Tuning a nanobody against a Fusarium AA1-like domain

A sheet of leucines and valines bordered by charged residues poses a double problem: a binder must cover the nonpolar surface while accommodating the charges around it. The AA1-like domain-containing protein from Fusarium presented such a site to a nanobody. All structures and binding effects described here were computed, and none was measured.

Target sequence: MASRELLVVILNHTNEELNLELESPSLEHAHWLASSDSRPPQEILAGESGMLRCEPNHMGRGFEGSVTYRIVGFEMNNKVTFSWNIPYVGLNKYNCSYPADAFNVKVLGGRGNQAVVVFVFEPSLRSDTN

Starting nanobody, numbered sequentially rather than by an antibody scheme: QVQLQESGGGLVQAGGSLRLSCAGSGRTLSGFDVAWFRQAPGKEREFVSSIGDRRMPQVYRDSVKGRFTIARDNAANAVYLQMNSLKPEDTAVYYCAAFQEGSYYDYWGQGTQVTVSS

Modelled complex:
């Protein structure tokens, strides 16, 4: 079985700064790749991107994780979480939580053993307004 | 199913410029988010830039912001990466990738080599 690996790209397509929450990130049965840019960044500024890369601790086991960012400038309902579940058998799964009144997350890619998933954090789409 | 072909790579001196092209076939690229990634030998693949399928929003990795410009040309069914003020650390194979919302499928080109000499 080929090794599984996940590259996560987070695109901050909002006017807000994202700051990594103190108790984030979370990994289960996985570790970050060794390069310095494989761990979730502490900040993702407006209009910028973040990356992380992880792989399973053991070839015969799935893994999962999440990263939560605080949306700067908000006191309540101010977090976005990007989550992944990469099973040993079956399809990769991704889940996000976010303040849906103001924001949306678009999930792109993410299939396969050498998966690249792109999370696009963007303003909420409300009828035909920006 | 879309097929992607990169072109425009080559050898250039530091401070120089190159324009990469990502040509689509089989389907129009206008319905896809398109991104450039790069990978240098012995290093991990990294995100460079993306352009959205609507409203044409662009995102750049910090280290290329202000030097690289991504643009879409729907008439040519292509996406371009204009790379100015090139540095030796920009040396890599550059890949374009296409993503469609509502699908976990991603489509990748074969890559084009960019080499920046000092």
């Amino acid at each position: 079985m080929a090794s599984r690996e996940l590259l996560v790209v987070i695109l901050n397509h909002t006017n807000e700064e994202l700051n990594l929450e103190l108790e984030s990130p979370s990994l289960e049965h996985a570790h970050w790749l060794a390069s310095s840019d494989s761990r979730p960044p502490q900040e993702i500024l407006a209009g910028e991107s973040g990356m992380l890369r992880c792989e399973p601790n053991h070839m015969g086991r799935g893994f999962e994780g999440s990263v939560t960012y605080r949306i700067v400038g908000f006191e309540m309902n101010n977090k976005v979480t990007f989550s992944w579940n990469i099973p040993y058998v079956g399809l990769n799964k991704y889940n996000c939580s976010y303040p849906a009144d103001a924001f949306n997350v678009k999930v792109l890619g993410g299939r396969g053993n050498q998966a690249v998933v792109v999370f696009v954090f963007e303003p909420s789409l409300r009828s035909d307004t920006n | 199913q879309v097929q992607l072909q990169e072109s425009g790579g080559g050898l250039v001196q530091a401070g120089g410029s190159l324009r990469l092209s990502c040509a689509g076939s089989g389907r129009t690229l206008s319905g896809f988010d398109v991104a450039w990634f790069r990978q240098a030998p012995g290093k991990e693949r990294e995100f460079v830039s993306s352009i959205g399928d609507r409203r044409m929003p662009q995102v750049y990795r910090d280290s290329v912001k202000g030097r690289f410009t991504i643009a879409r040309d729907n008439a040519a069914n292509a996406v371009y990466l204009q790379m100015n003020s090139l540095k030796p650390e920009d040396t890599a194979v550059y890949y374009c990738a296409a993503f469609q919302e509502g699908s976990y499928y991603d489509y990748w080109g074969q890559g084009t080599q960019v080499t920046v000499s000092s």

In the starting model, the nanobody's framework residues Phe37, Phe47 and Trp108 lay across the target's strands, while its three CDR loops reached toward target His13, Lys106, Leu108 and Arg111. This design served as the current lead until a mutant surpassed it. Mutations always refer to the nanobody.

With Asp33→Gln + Phe99→Asn + Tyr104→Phe, the modelled interface deteriorated sharply. Asp33 in CDR1 had formed a salt bridge with target Lys106, while in CDR3 Phe99 had covered target Leu108, Gly109 and Val118, and Tyr104 had touched target Tyr94. The mutant could not be placed reliably, so no single mutation could be blamed.

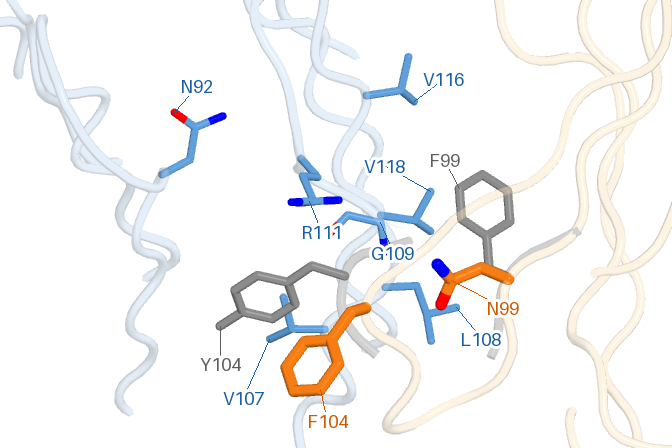
Tyr104→Phe and Phe99→Asn laid onto the earlier pose near target Leu108, Arg111 and Val118, with old side chains gray, new ones orange and target residues blue. In every panel, a dashed line is a polar contact in that particular model; the description keeps to bonds found in a majority of the models.

Tyr105→Phe, in CDR3, was predicted to be harmless. Removing the hydroxyl cost a hydrogen bond to target Arg111, but the ring still rested against that residue. The bond apparently contributed little, and the lead was unchanged.

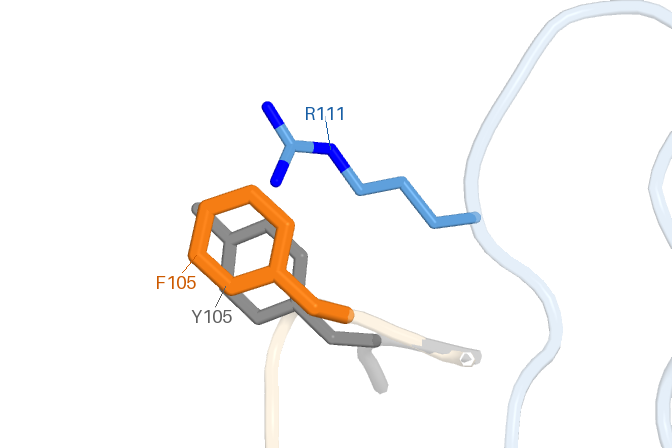
Tyr105→Phe beside target Arg111.

Tyr104→Glu brought a predicted gain and became the current lead. Position 104 left target Tyr94 and, like Ser103, made a backbone hydrogen bond with target Arg111. The nanobody's Asp106 gained a salt bridge to that arginine and a hydrogen bond to the backbone of target Gly110, while Tyr105 lost its packing. Since the new glutamate formed no salt bridge itself, the benefit probably came from the way CDR3 resettled.

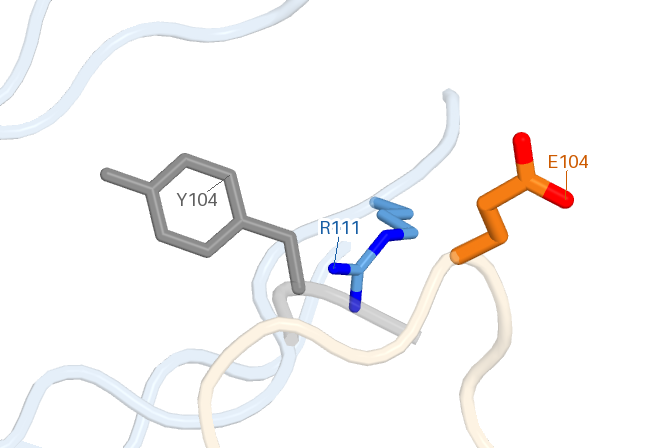
Tyr104→Glu near target Arg111, with the old binder laid onto the new pose.

Tyr105→Asp was predicted to be harmful and was dropped. Both side chains only grazed target Arg111, but the mutant lost the salt bridge between that arginine and the nanobody's Asp106. An extra carboxylate next door may have disturbed the pairing.

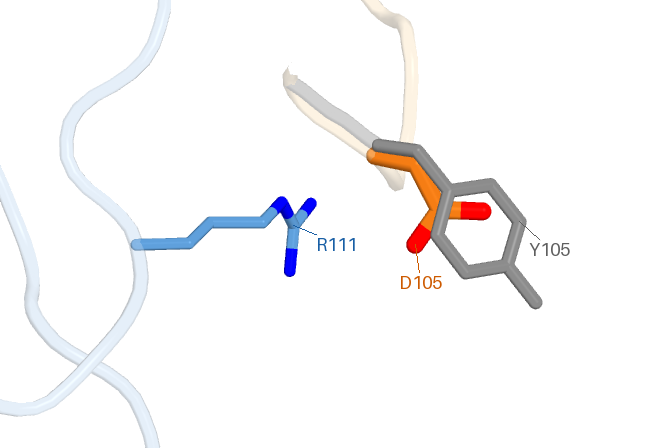
Tyr105→Asp next to target Arg111.

Val59→Ile + Phe99→Pro + Glu104→Gln produced a large predicted loss, with no dependable binding arrangement. Val59 in CDR2 had nestled against target Leu11, Glu48 and Ser49, and isoleucine added bulk there. Proline removed the ring covering target Leu108 and constrained the backbone, while glutamine removed the charge near target Arg111. Their effects could not be separated.

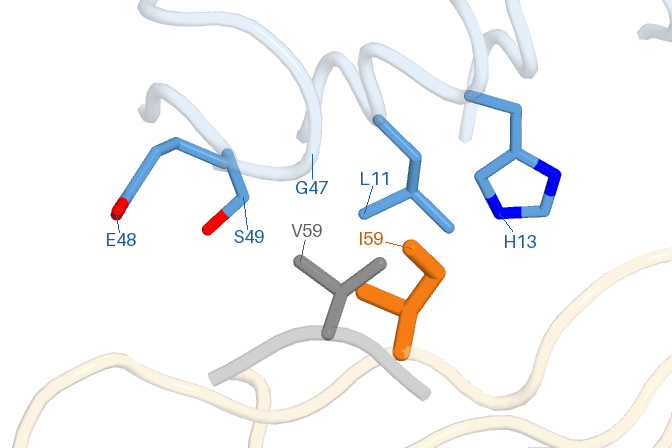
Val59→Ile among target Leu11, His13, Glu48 and Ser49.

Ser50→Arg + Phe99→Gln + Tyr105→Thr was predicted to be very harmful, and the model settled on no trustworthy complex. Ser50 in CDR2 had just brushed target Leu11, and Tyr105 had only skimmed target Arg111. A long cation beside leucine and a polar amide in place of Phe99 both seemed poorly matched to the nonpolar sheet.

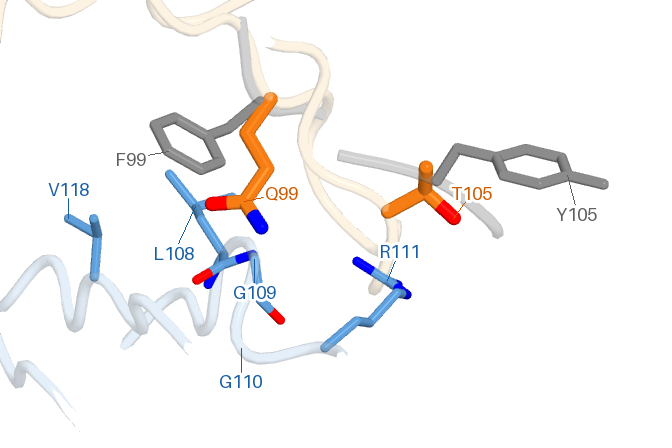
Phe99→Gln and Tyr105→Thr laid onto the earlier pose by target Leu108, Arg111 and Val118.

Pro57→Arg, in CDR2, made little predicted difference. Arginine kept proline's contact with target His13 and added a hydrogen bond to its backbone, while the nanobody's Asp53 paired with target Lys106. Such exposed polar interactions compete with water, which may explain why the mutant did not displace the lead.

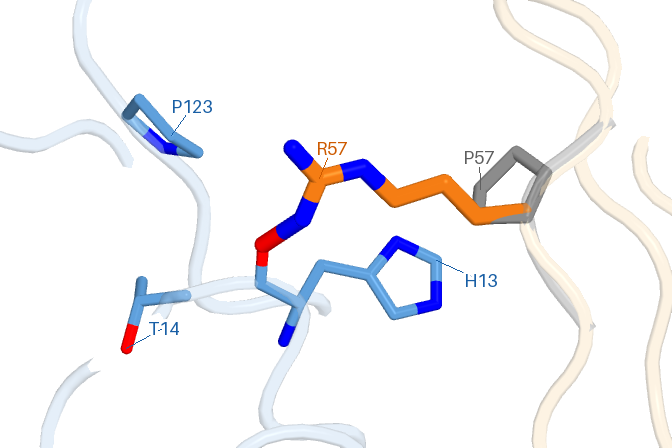
Pro57→Arg near target His13, Thr14 and Pro123.

With Asp33→Leu + Gly52→Ser + Pro57→Asn, the modelled interface improved, and all three mutations were carried into the current lead. The nanobody's Leu33 gave up the salt bridge to target Lys106 but touched target Leu11 as well as Leu108, a natural setting for a nonpolar side chain. The nanobody's Glu101 took over the lysine. In CDR2, Ser52 made only a glancing new contact with target His13, whereas Asn57 packed and hydrogen-bonded there. Glu104 and Tyr105 now leaned on target Arg111, although the backbone bonds to it disappeared, as did Phe47's contact with target Met51. Better nonpolar coverage was a plausible cause, but none of these mutations was tested alone.

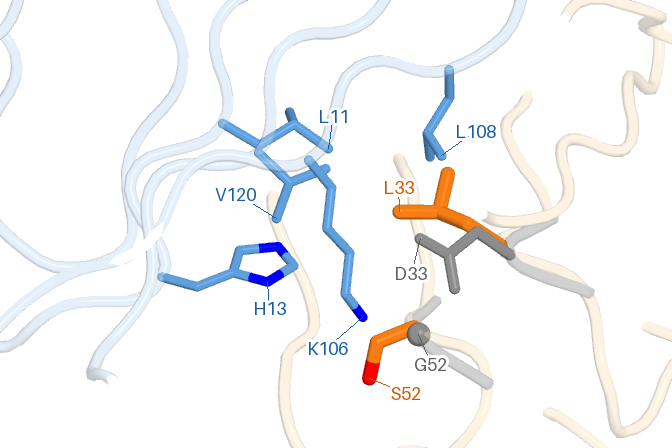
Asp33→Leu and Gly52→Ser near target Leu11, His13, Lys106 and Leu108.

Leu33→Val + Phe99→Asn + Asp106→Arg led to a steep predicted loss and no credible placement. It shortened the side chain spanning target Leu11 and Leu108 and removed the ring that by now also reached target Val116. It further reversed the charge of a residue lying against target Gly109, close to the positive Arg111. Any of these could have contributed.

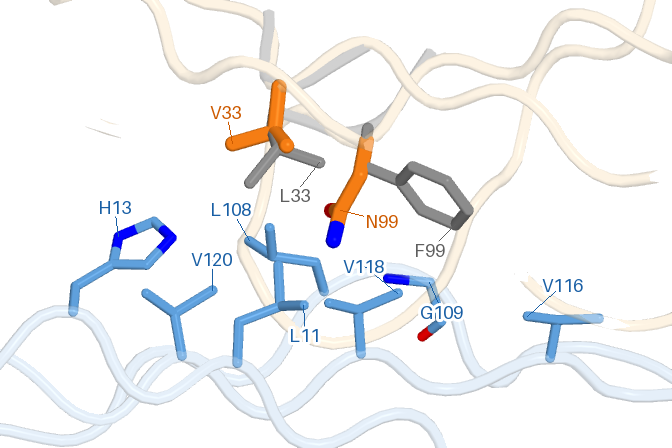
Phe99→Asn and Leu33→Val laid onto the earlier pose over target Leu11, Leu108, Val116 and Val118.

The modelled interface deteriorated with Val59→Tyr. The ring kept target Leu11 but exchanged Glu48 and Ser49 for Gly47 and His13, hydrogen-bonding to the histidine, and the nanobody's Tyr60 gained a backbone bond with target Ser49. However, the nanobody's Leu33 and Phe47 both lost target Leu11, and Asp106 lost target Gly109. The larger residue seemed to win contacts at its neighbors' expense.

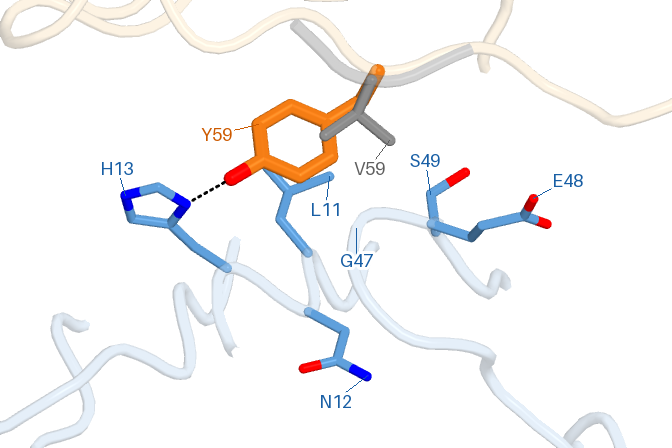
Val59→Tyr among target Leu11, His13, Gly47 and Ser49.

Tyr105→Gln was neutral in the predictions and was not retained. Glutamine surrendered tyrosine's hydrogen bond and packing with target Arg111. Glu104 also stopped packing there, and Glu101 lost its bridge to target Lys106. New backbone-mediated bonds from Ser103 and Glu104 to target Arg111, and from Asp106 to target Gly110, may have compensated.

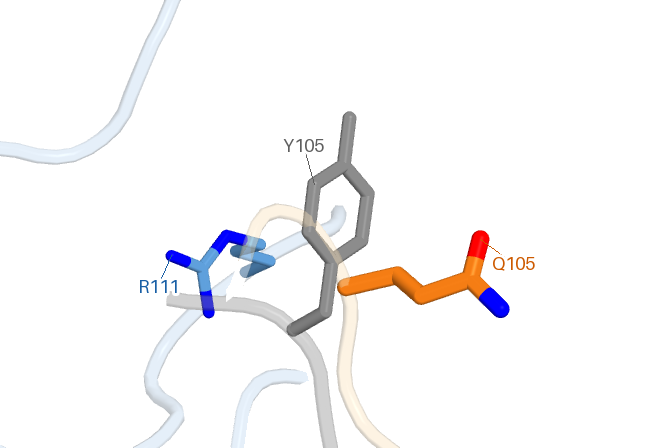
Tyr105→Gln alongside target Arg111.

Asn57→Glu + Phe99→Leu + Ser103→Asn caused a large predicted loss. The nanobody adopted a different pose, with position 57 no longer holding target His13. Leu99 lay on target Tyr88 and Val89 instead of the patch around Leu108, and position 103 moved from the fringe of that patch to target Gly62 and Pro87. Keeping position 99 nonpolar was not enough to preserve the site in this combination.

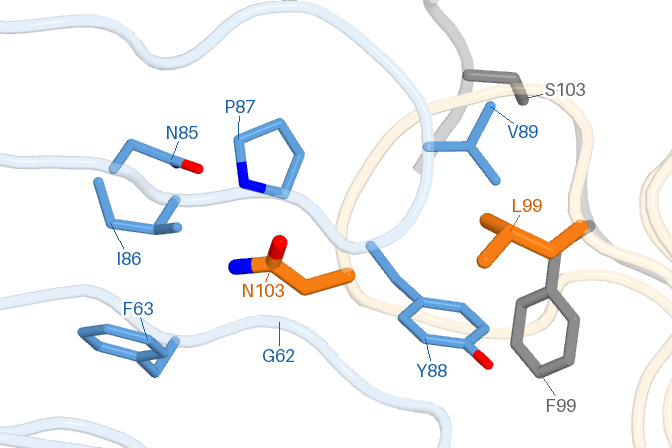
Ser103→Asn and Phe99→Leu near target Gly62, Pro87, Tyr88 and Val89, with the old binder laid onto the new pose.

Leu33→Trp was predicted to be harmful. The indole kept target Leu108 and reached His13 and Val120, but let go of Leu11. The nanobody's Arg45, Phe47 and Val59 picked up contacts, yet Val59 lost target Ser49, Glu101 its salt bridge to target Lys106, and Glu104 its packing on target Arg111. Tryptophan was probably too bulky to sit where leucine had.

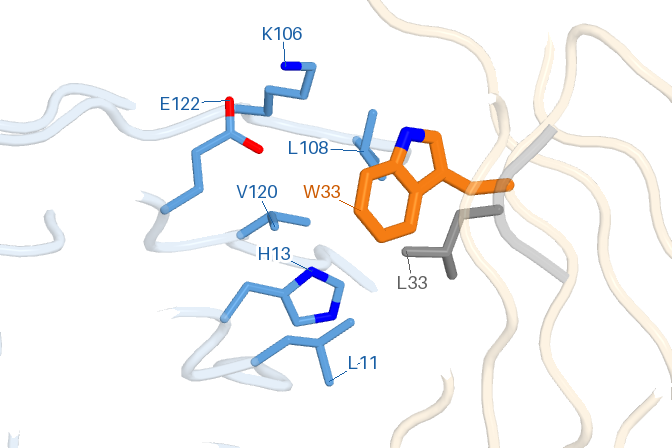
Leu33→Trp amid target Leu11, His13, Leu108 and Val120.

Glu101→Asp, in CDR3, left the modelled interface about as good as before, and the lead stood. The shorter acid still touched target Lys106 but no longer formed the salt bridge, suggesting that this ion pair was dispensable.

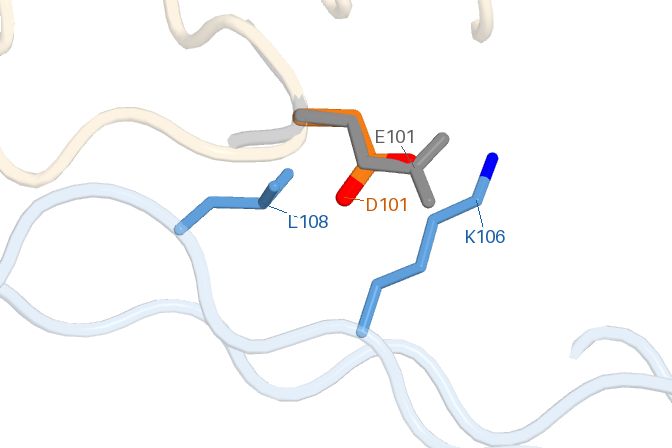
Glu101→Asp by target Lys106 and Leu108.

Tyr105→Asp, now made in the lead containing Leu33, was predicted to be harmless but offered no advantage. As with glutamine, position 105 nearly lost touch with target Arg111, Glu101's bridge and Glu104's packing disappeared, and Ser103 and Glu104 regained backbone bonds to the arginine. This lead had no salt bridge from Asp106 to lose, which may explain why the same mutation had been costly earlier.

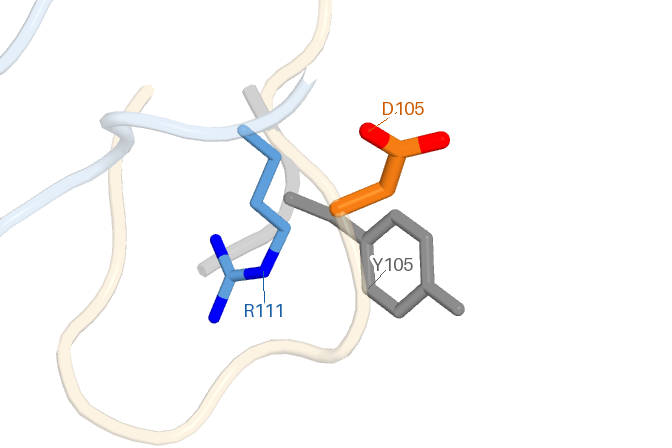
Tyr105→Asp close to target Arg111.

Glu104→Pro gave neither a predicted gain nor a loss, so glutamate stayed. Proline remained against target Arg111 without the salt bridge that glutamate made in this lead. That fitted the idea that the earlier gain at position 104 had owed more to loop placement than to charge.

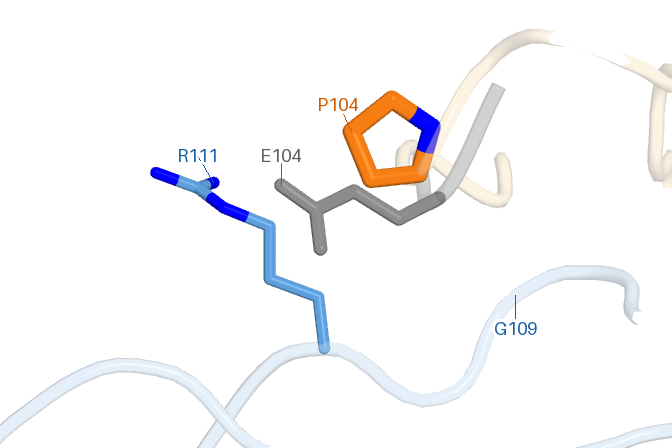
Glu104→Pro near target Gly109 and Arg111.

Val59→His + Glu101→Asp + Glu104→Asp resulted in a predicted loss. Histidine still touched target Leu11 and hydrogen-bonded to target His13 and the backbone of Gly47 and Glu48, but the nanobody's Leu33 lost target Leu11 and Phe47 lost target Ser49. Asp104 preserved the bridge to target Arg111, and Asp101, already harmless alone, again dropped the one to target Lys106. The resemblance to Val59→Tyr made histidine the likeliest cause, though it was not isolated.

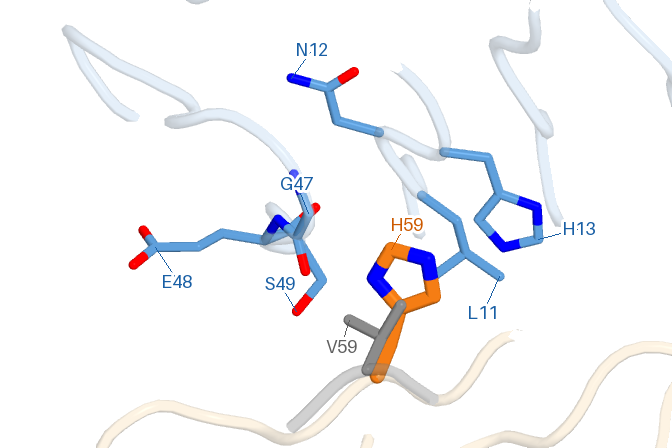
Val59→His among target Leu11, His13, Gly47 and Glu48.

The best design overall carried Asp33→Leu + Gly52→Ser + Pro57→Asn + Tyr104→Glu. It showed a large predicted gain over the start, and its interface was modelled with confidence.

Its sequence: QVQLQESGGGLVQAGGSLRLSCAGSGRTLSGFLVAWFRQAPGKEREFVSSISDRRMNQVYRDSVKGRFTIARDNAANAVYLQMNSLKPEDTAVYYCAAFQEGSEYDYWGQGTQVTVSS

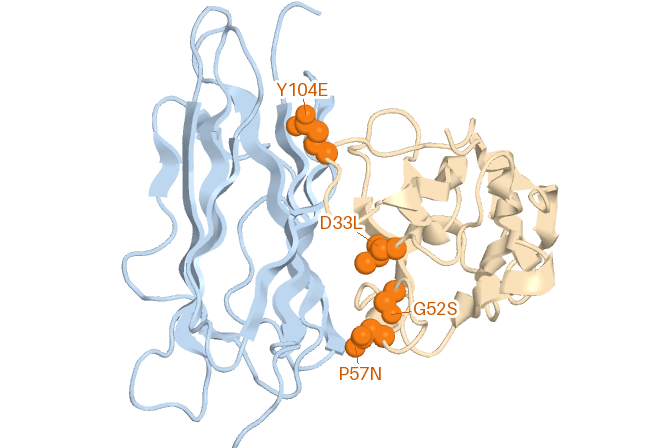
The whole final complex, with the target pale blue, the nanobody pale orange and side chains that differ from the start as orange spheres.

For this target, the predictions favored close nonpolar coverage of the sheet. The nanobody's Phe37, Phe47 and Trp108, never mutated, covered target Leu7, Val9, Leu11 and Val116, while Phe99 covered target Leu108, Val116 and Val118. Every mutant lacking Phe99 was predicted to be far poorer, so the ring looked worth keeping, although other mutations always accompanied its removal. The best combination had a medium aliphatic side chain at nanobody position 33, a compact valine at 59 and a polar asparagine at 57 facing target His13. Rings at 33 or 59 were best avoided, since each one tried coincided with lost packing on target Leu11 and a predicted loss.

The charged rim was more forgiving. Nanobody position 104 favored glutamate over tyrosine and then tolerated proline, 101 accepted either acid, and 105 accepted several side chains, though aspartate was disfavored when Asp106 held target Arg111. Individual salt bridges and hydrogen bonds at the edge were often expendable, and the predictions did not favor adding them at the cost of the central packing.